Interviewer: What is the target, and where does the binder sit?

Designer: It is a prohead protease from bacteria. A 93-residue helical minibinder lies across several of its strands and their neighbouring loops. Every structure and binding outcome here is a computational prediction, with no laboratory measurement behind it.

Interviewer: The target's sequence is: MNIKQHLLNTLKTDSVLNLTGDKKVHFIHANNPIAPYIEYMVISETGAEYSEGKENYTKYTVQVDIFSLGNYSELENEIKSVLINAGYCRDQAIDLYENKTGLYHKVMRFNISLPY

The binder starts as: GVKFEDVISFIAIILHRLRYYAKTEEGKKEYKRLIKALFELLEANLSGKVSKKEMRQIIIKYIKDLLEYIKKYGGASPERIKKLEKYLKELEN

Folding the sequences together gives this model.
């Protein structure tokens, strides 16, 4: 299973979608989203792990973004929960706010090692 | 050295926020081109067909195009512009 599909399947659950404004997760860039909304992307494939000269695992770095006009703690916690339960590890998180639009922006980075 | 993940993440953060600042049809067209270029950059990075040296040049070009866009249409704080410029210098070293 490729990383894009793995990430999509992990995020696209009723528990996550029900907390969004548009019942969707958006790959890279949302067109006409309804806040709170989620964008996700795969940033990089880093380092192959080798055992006996053979690649066993590939490490991926992914990003999930929340955009919200109000409190997003419940959505943030649910996204973290589904990702951690699927084997993603938390890497970084940044809270941003845009005064001009009133839009909160949570940036969350994770990594996961998948076989192949 | 500078990590491509950090640079790409920051580029995406800036690009996503620019969607609210382009007011002219030309600005909206250029924004859409930057989105398309980001899709292509991410695909190149994941393809395994592009060397790290080639990927560095793609990222450098993207930052330059993004800075030109910001100069023309606005939408990023001086702090964000400075950070883009810092990444550009680090990548060009």
């Amino acid at each position: 299973m490729n990383i894009k599909q793995h990430l999509l399947n992990t995020l696209k659950t009723d528990s996550v979608l029900n907390l969004t404004g548009d019942k969707k997760v958006h790959f890279i860039h949302a067109n006409n989203p309804i806040a709170p909304y989620i964008e996700y992307m795969v940033i990089s494939e880093t380092g192959a792990e080798y055992s006996e000269g053979k690649e066993n695992y590939t490490k991926y770095t992914v990003q999930v973004d929340i955009f919200s006009l109000g409190n997003y703690s419940e959505l943030e916690n649910e996204i973290k929960s589904v990702l951690i339960n699927a084997g993603y590890c938390r890497d970084q998180a940044i809270d941003l706010y845009e005064n001009k639009t009133g839009l909160y922006h949570k940036v969350m980075r994770f990594n996961i090692s998948l076989p192949y | 050295g500078v990590k491509f993940e950090d640079v790409i993440s920051f580029i995406a953060i800036i690009l996503h926020r620019l969607r609210y600042y382009a007011k002219t049809e030309e600005g909206k067209k250029e924004y859409k081109r930057l989105i398309k270029a980001l899709f292509e950059l991410l695909e190149a990075n994941l393809s395994g067909k592009v060397s790290k040296k080639e990927m560095r040049q793609i990222i450098i070009k993207y930052i330059k195009d993004l800075l030109e866009y910001i100069k023309k249409y606005g939408g990023a704080s001086p702090e964000r512009i400075k950070k883009l410029e810092k990444y550009l210098k680090e990548l060009e070293n």

The first candidate makes Arg17Tyr, Arg19Leu, Tyr20Leu and Leu46His in the binder. What changes?

Designer: Arg17 and Arg19 form salt bridges with target Glu98 and Glu39, Tyr20 hydrogen-bonds to target Tyr37, and Leu46 rests against target Val42. The candidate is expected to be a much weaker binder, with no reliable bound arrangement. Removing several polar contacts together may be responsible.

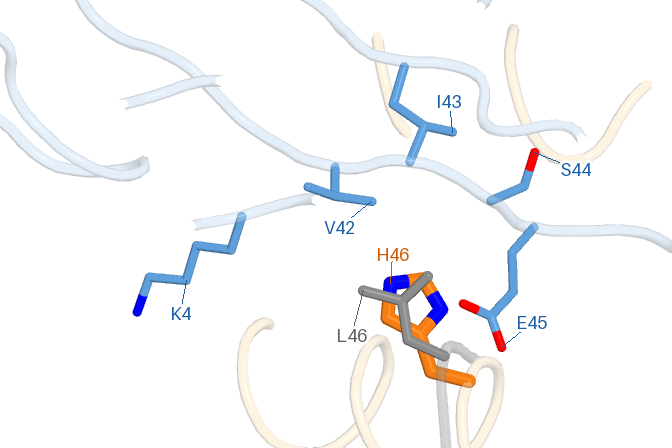
Leu46His near target Val42, Ser44 and Glu45, with the old side chain gray, the new one orange and target residues blue. Each close-up shows one of several predicted models, with close polar atoms joined by dashes; a bond that most other predictions lack is treated as absent in the text.

Interviewer: What about Ala12Gly with Leu38Ser?

Designer: Ala12 sits against target Met41, while Leu38 grazes target Ile28. The pair is predicted to weaken binding greatly, leaving the binder's placement uncertain. Both substitutions remove nonpolar surface, and glycine may also loosen the first helix.

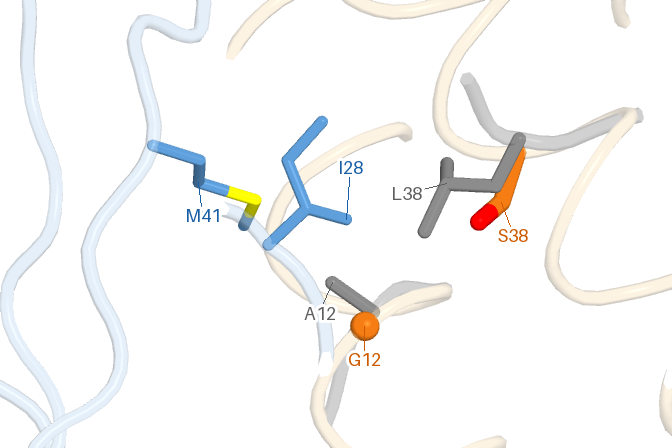
Ala12Gly and Leu38Ser, overlaid on the earlier pose, with target Ile28 and Met41.

Interviewer: And Ile13Phe, Arg19Lys and Arg80Trp?

Designer: Ile13 touches target His105 and Val107, and the arginines pair with target Glu39 and Glu98. A far weaker binder is expected, without a dependable pose. The bulky rings may fit poorly, and tryptophan cannot form a salt bridge.

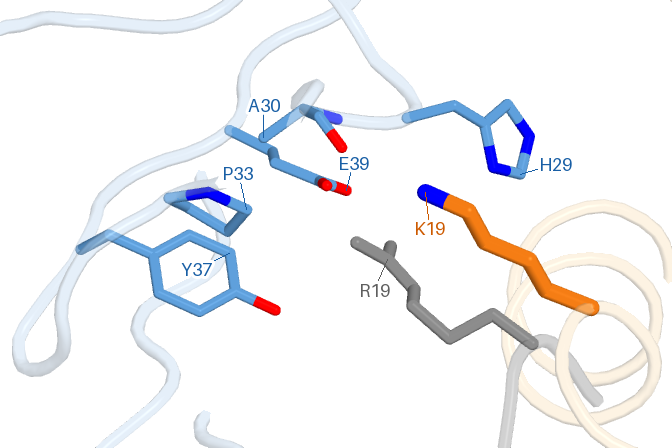
Arg19Lys beside target His29, Pro33 and Glu39.

Interviewer: How do His16Phe and Tyr20Ile fare?

Designer: His16 hydrogen-bonds to target Glu39, and Tyr20 to target Tyr37. These substitutions are predicted to weaken binding. Phe16 lies against target Ile28 and Phe67, and Ile20 against target Glu98 and Thr101. That packing apparently fails to repay the lost hydrogen bonds, which include one from binder Glu5 to target Ser44.

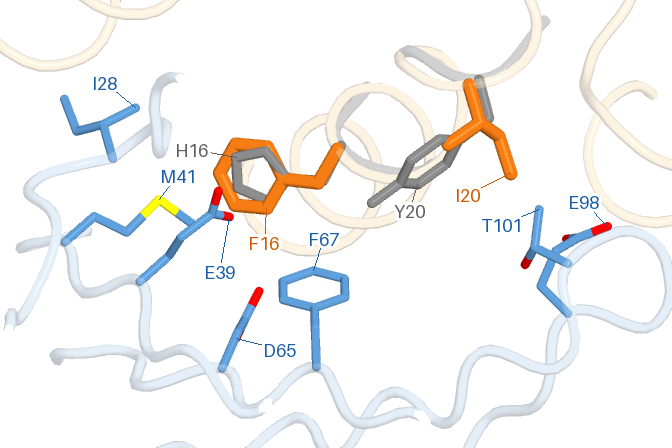
His16Phe and Tyr20Ile among target Ile28, Glu39, Phe67 and Thr101.

Interviewer: What follows from Glu5Lys, Arg17Gln and Tyr20Leu?

Designer: The original residues make polar contacts with target Ser44, Glu98 and Tyr37, respectively. This candidate is expected to be a much weaker binder. No trustworthy pose emerges, so contacts cannot explain the result.

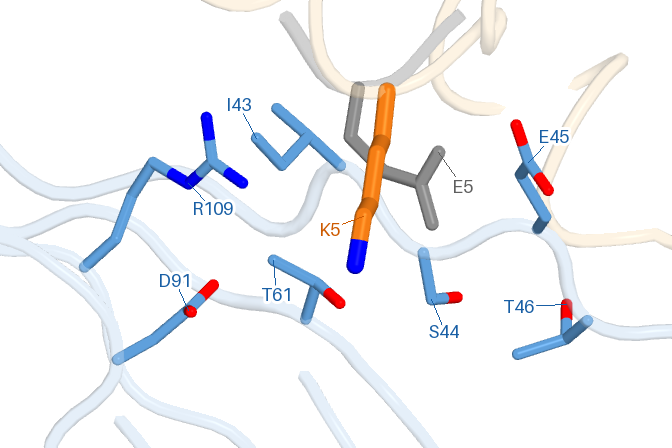
Glu5Lys near target Ser44, Thr61 and Arg109.

Interviewer: And Ile35Arg, Leu42Asn and Glu43Ser, in the second helix?

Designer: Ile35 touches target His29, Leu42 covers target Ile28 and Met41, and Glu43 pairs with target Lys4. The combination is predicted to weaken binding sharply, and its placement is unresolved. Polar side chains probably suit the greasy Ile28 and Met41 patch poorly.

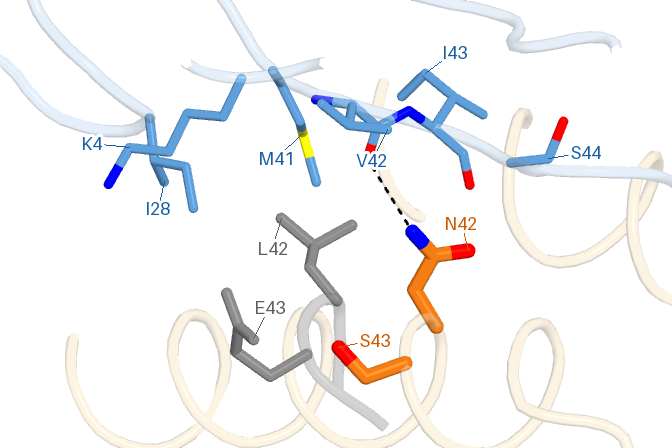
Leu42Asn and Glu43Ser with target Lys4, Ile28 and Met41.

Interviewer: What do Phe39Tyr and Leu42Phe do?

Designer: Phe39 nestles against target Phe27 and Ile28, beside the patch Leu42 covers. Much weaker binding is predicted, with no settled pose. The added hydroxyl and bulk may disturb a close fit.

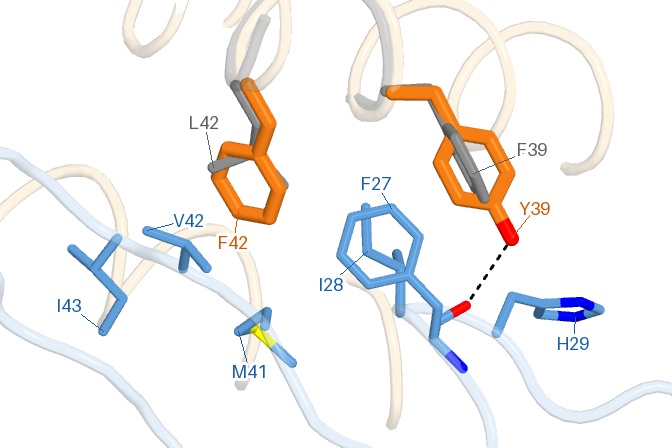
Phe39Tyr and Leu42Phe beside target Phe27, Ile28 and Met41.

Interviewer: How about His16Lys, Asn45Gln, Ile70Phe and Gly75Asn?

Designer: His16 contacts target Glu39 and Phe67, Asn45 hydrogen-bonds to the backbone of target Ile43, and the others have no lasting target contact. This is expected to be a stronger binder, and it becomes the best design so far, carrying all four substitutions forward.

Lys16 forms salt bridges with target Glu39 and Asp65, hydrogen-bonds to the target's Ile28 backbone, and still lies against Phe67. Gln45 only brushes the target, while Phe70 and Asn75 make no steady contact. Lysine's long, positively charged side chain plausibly suits the two acids, though its effect is not isolated.

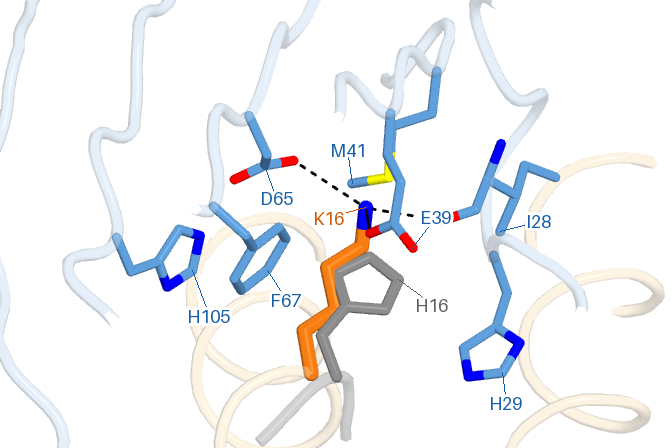
His16Lys among target Ile28, Glu39, Asp65 and Phe67.

Interviewer: What happens with Glu25Lys and Arg33Glu?

Designer: Neither original residue consistently touches the target. The pair is predicted to strengthen binding, and both join the best design so far. The new side chains make no steady target contact either, although binder Leu46 shifts from target Ser44 to Ile3 and Lys4. The contacts offer no clear explanation for the gain.

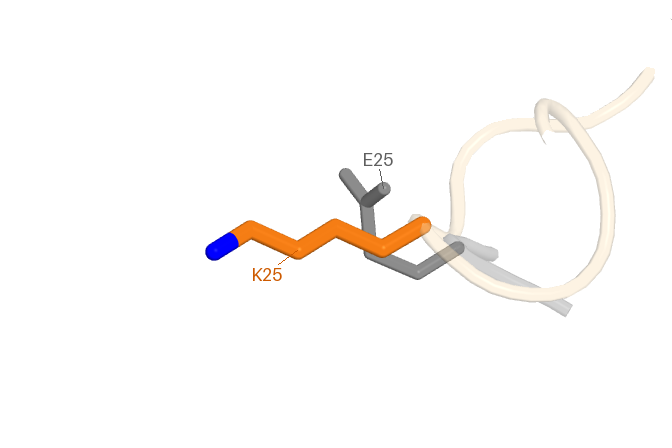
Glu25Lys, with no target residue near enough to draw.

Interviewer: And Arg17Ser, Glu43Asp and Arg80Lys?

Designer: Arg17 contacts target Leu96 and the Tyr97 backbone, and pairs with target Glu98. Glu43 pairs with target Lys4, while Arg80 now lacks a steady partner. A stronger binder is expected, so all three are kept in the best design so far.

Ser17 only skims target Glu98, and Asp43 loses its predecessor's salt bridge, but Lys80 now pairs with Glu98. That acid may be served better from position 80, though the contacts alone do not establish why.

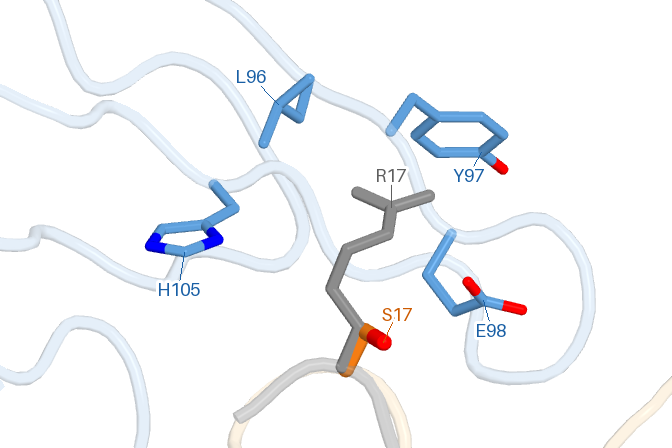
Arg17Ser near target Leu96, Tyr97 and Glu98.

Interviewer: What of Arg19Ala, Ile35Val, Leu42Arg and Leu46Phe?

Designer: Arg19 now engages target His29, Ala30, Pro33 and Glu39. Ile35 meets target His29, Leu42 target Ile28 and Met41, and Leu46 target Val42 and Ser44. The set is predicted to weaken binding severely, with no credible pose. Stripping away arginine's contacts while putting charge on a nonpolar patch is a plausible cause.

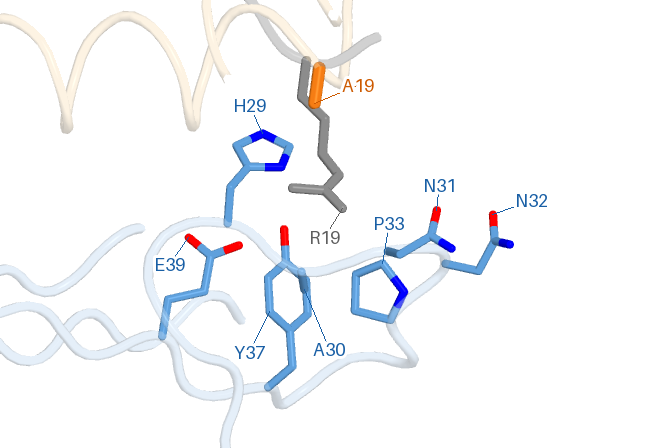
Arg19Ala, overlaid on the earlier pose, with target His29, Ala30, Pro33 and Glu39.

Interviewer: How does Lys16Tyr with Leu42Phe compare?

Designer: Lys16 bridges target Glu39 and Asp65, and Leu42 covers target Ile28 and Met41. The candidate is expected to be a far weaker binder. Phe42 keeps those partners, while Tyr16 lies against target Tyr37, Phe67, Glu98 and Leu103 without any salt bridge. Losing the charge probably matters, but Leu42Phe also appears in an earlier candidate predicted to bind much more weakly.

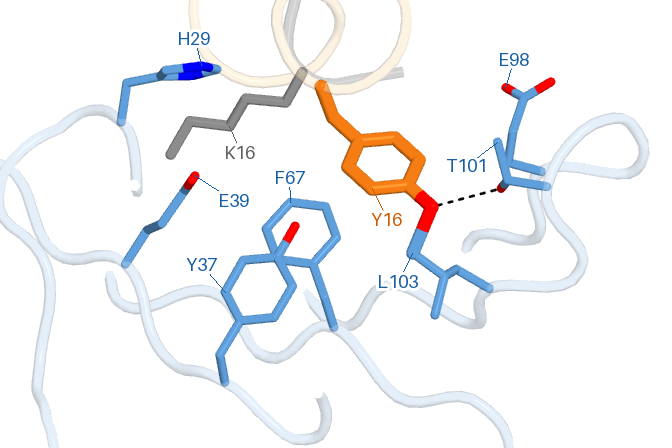
Lys16Tyr among target Tyr37, Glu39, Phe67 and Leu103.

Interviewer: And Glu5Lys, Tyr20Arg and Tyr31Asn?

Designer: Glu5 bonds with target Ser44 and Arg109, Tyr20 touches target Thr101, and Tyr31 hydrogen-bonds to target His29. Together the substitutions are predicted to weaken binding greatly. The pose is uncertain, but lysine at position 5 could repel target Arg109.

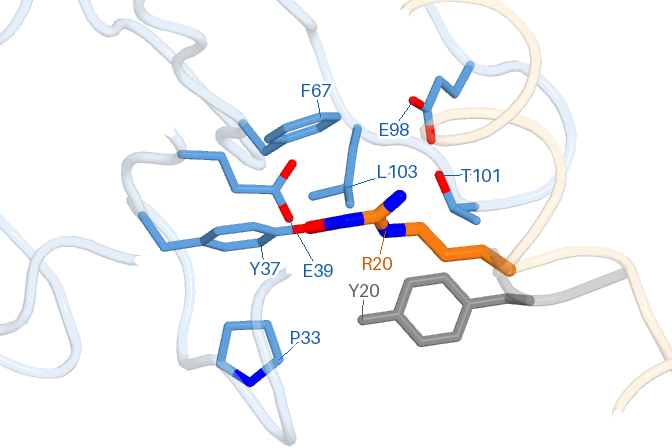
Tyr20Arg near target Tyr37, Glu98 and Thr101.

Interviewer: What comes of Glu5Ser, Tyr21Asp and Leu42Gln?

Designer: Glu5 pairs with target Arg109, Tyr21 contacts target Glu98 and Lys100, and Leu42 covers target Ile28 and Met41. A much weaker binder is expected. Asp21 gains a salt bridge to target Lys100, and Gln42 a hydrogen bond to the target's Val42 backbone. However, they give up Glu98 and Met41, and Ser5 hardly reaches the target. The new polar bonds apparently cannot offset those losses.

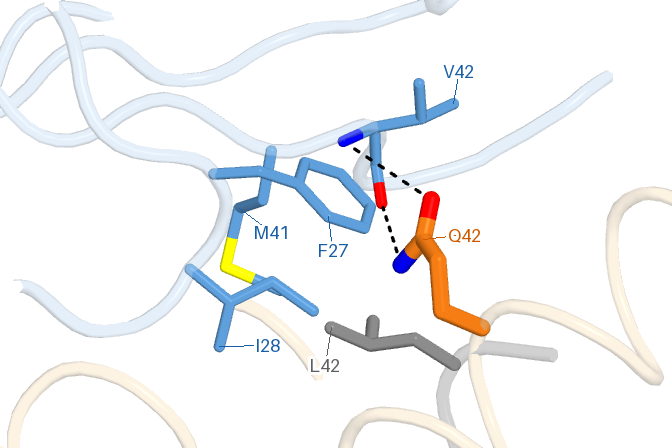
Leu42Gln with target Phe27, Ile28, Met41 and Val42.

Interviewer: What about Leu38Phe and Phe39Glu?

Designer: Both original residues touch target Ile28, and Phe39 also meets target Phe27. The pair is predicted to weaken binding sharply. Phe38 adds contact with target Met41, but Glu39 in the binder loses target Phe27, and binder Arg19 and Tyr31 lose hydrogen bonds to that loop. A carboxylate is probably costly against this nonpolar surface.

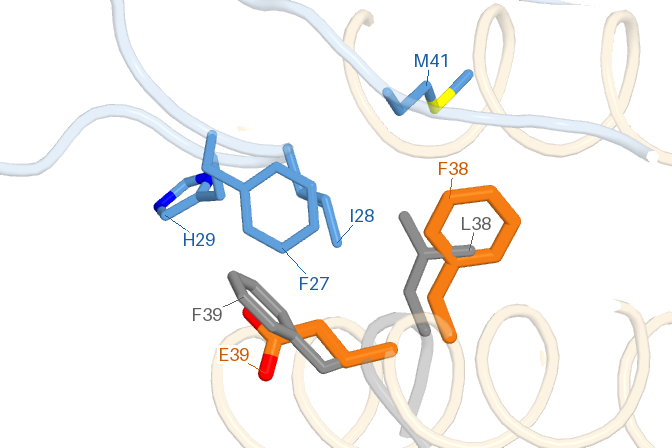
Leu38Phe and Phe39Glu beside target Phe27, Ile28 and Met41.

Interviewer: And Tyr21Phe, Tyr31Arg and Phe39Glu?

Designer: The tyrosines hydrogen-bond to target Glu98 and His29, while Phe39 covers target Phe27 and Ile28. This is expected to be a far weaker binder, with no reliable placement. Losing both hydroxyls may compound the loss of aromatic packing.

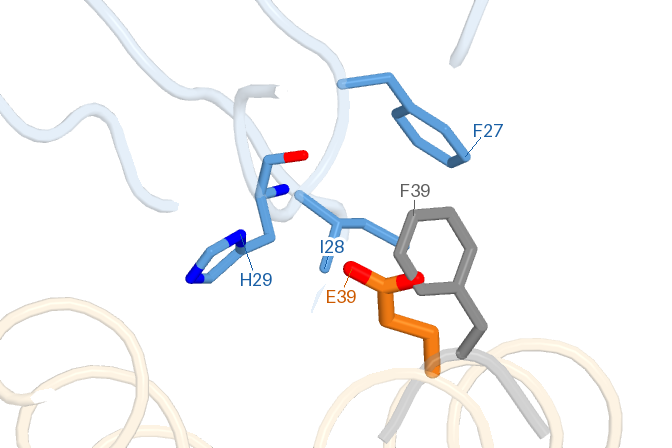
Phe39Glu, overlaid on the earlier pose, with target Phe27, Ile28 and His29.

Interviewer: How do Ser17Ala, Phe39Glu and Lys49Asp fare?

Designer: Ser17 grazes target Glu98, Phe39 lies on target Phe27 and Ile28, and Lys49 has no regular target partner. The substitutions are predicted to weaken binding greatly, leaving the pose undetermined. Phe39Glu is common to three such outcomes, making it the likely cause, although it never appears alone.

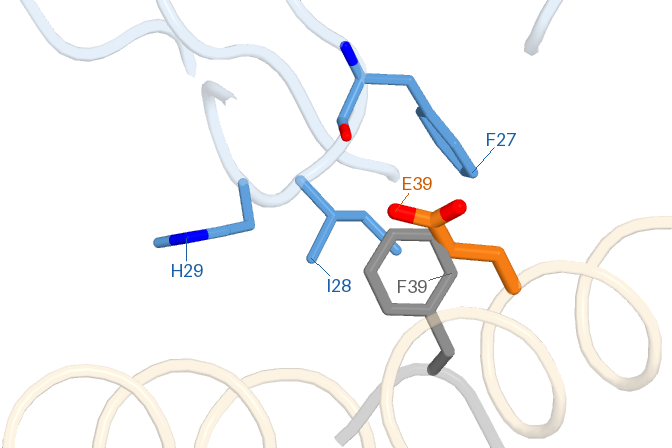
Phe39Glu near target Phe27, Ile28 and His29.

Interviewer: Which design is best overall?

Designer: The one carrying His16Lys, Arg17Ser, Glu25Lys, Arg33Glu, Glu43Asp, Asn45Gln, Ile70Phe, Gly75Asn and Arg80Lys. It is expected to be a much stronger binder than the starting design, and its interface is predicted with confidence.

Its sequence is: GVKFEDVISFIAIILKSLRYYAKTKEGKKEYKELIKALFELLDAQLSGKVSKKEMRQIIIKYIKDLLEYFKKYGNASPEKIKKLEKYLKELEN

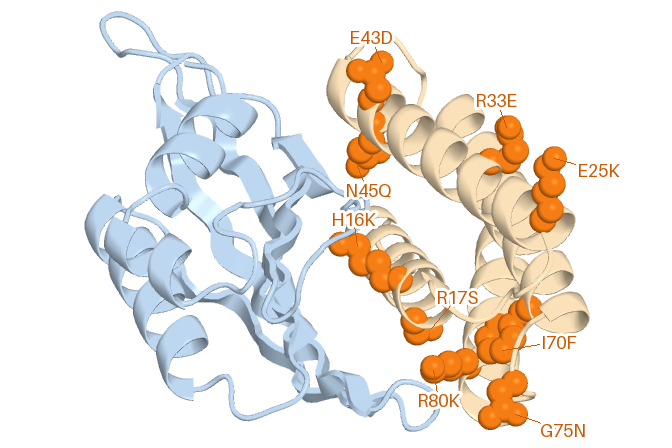
The final complex, with the target pale blue, the binder pale orange and substituted side chains as orange spheres.

Interviewer: So what does this target want from a binder?

Designer: The predictions favor complementary charges: binder Lys16 reaching target Glu39 and Asp65, Arg19 joining that glutamate to the target's His29 loop, Lys80 facing target Glu98, and acids at positions 5 and 6 facing target Arg109.

They also favor closely fitted nonpolar side chains, with binder Phe39 and Leu42 over target Phe27, Ile28 and Met41, Ala12 against Met41, and Ile13 against target His105 and Val107. Binder Tyr21 and Tyr31 add hydrogen bonds to target Glu98 and His29.

Because the substitutions come in groups, individual lessons remain inferences. Still, the predictions argue against aromatic rings replacing the lysine at 16, removing the acid at 5, placing charge at 39, or making 42 polar or bulkier.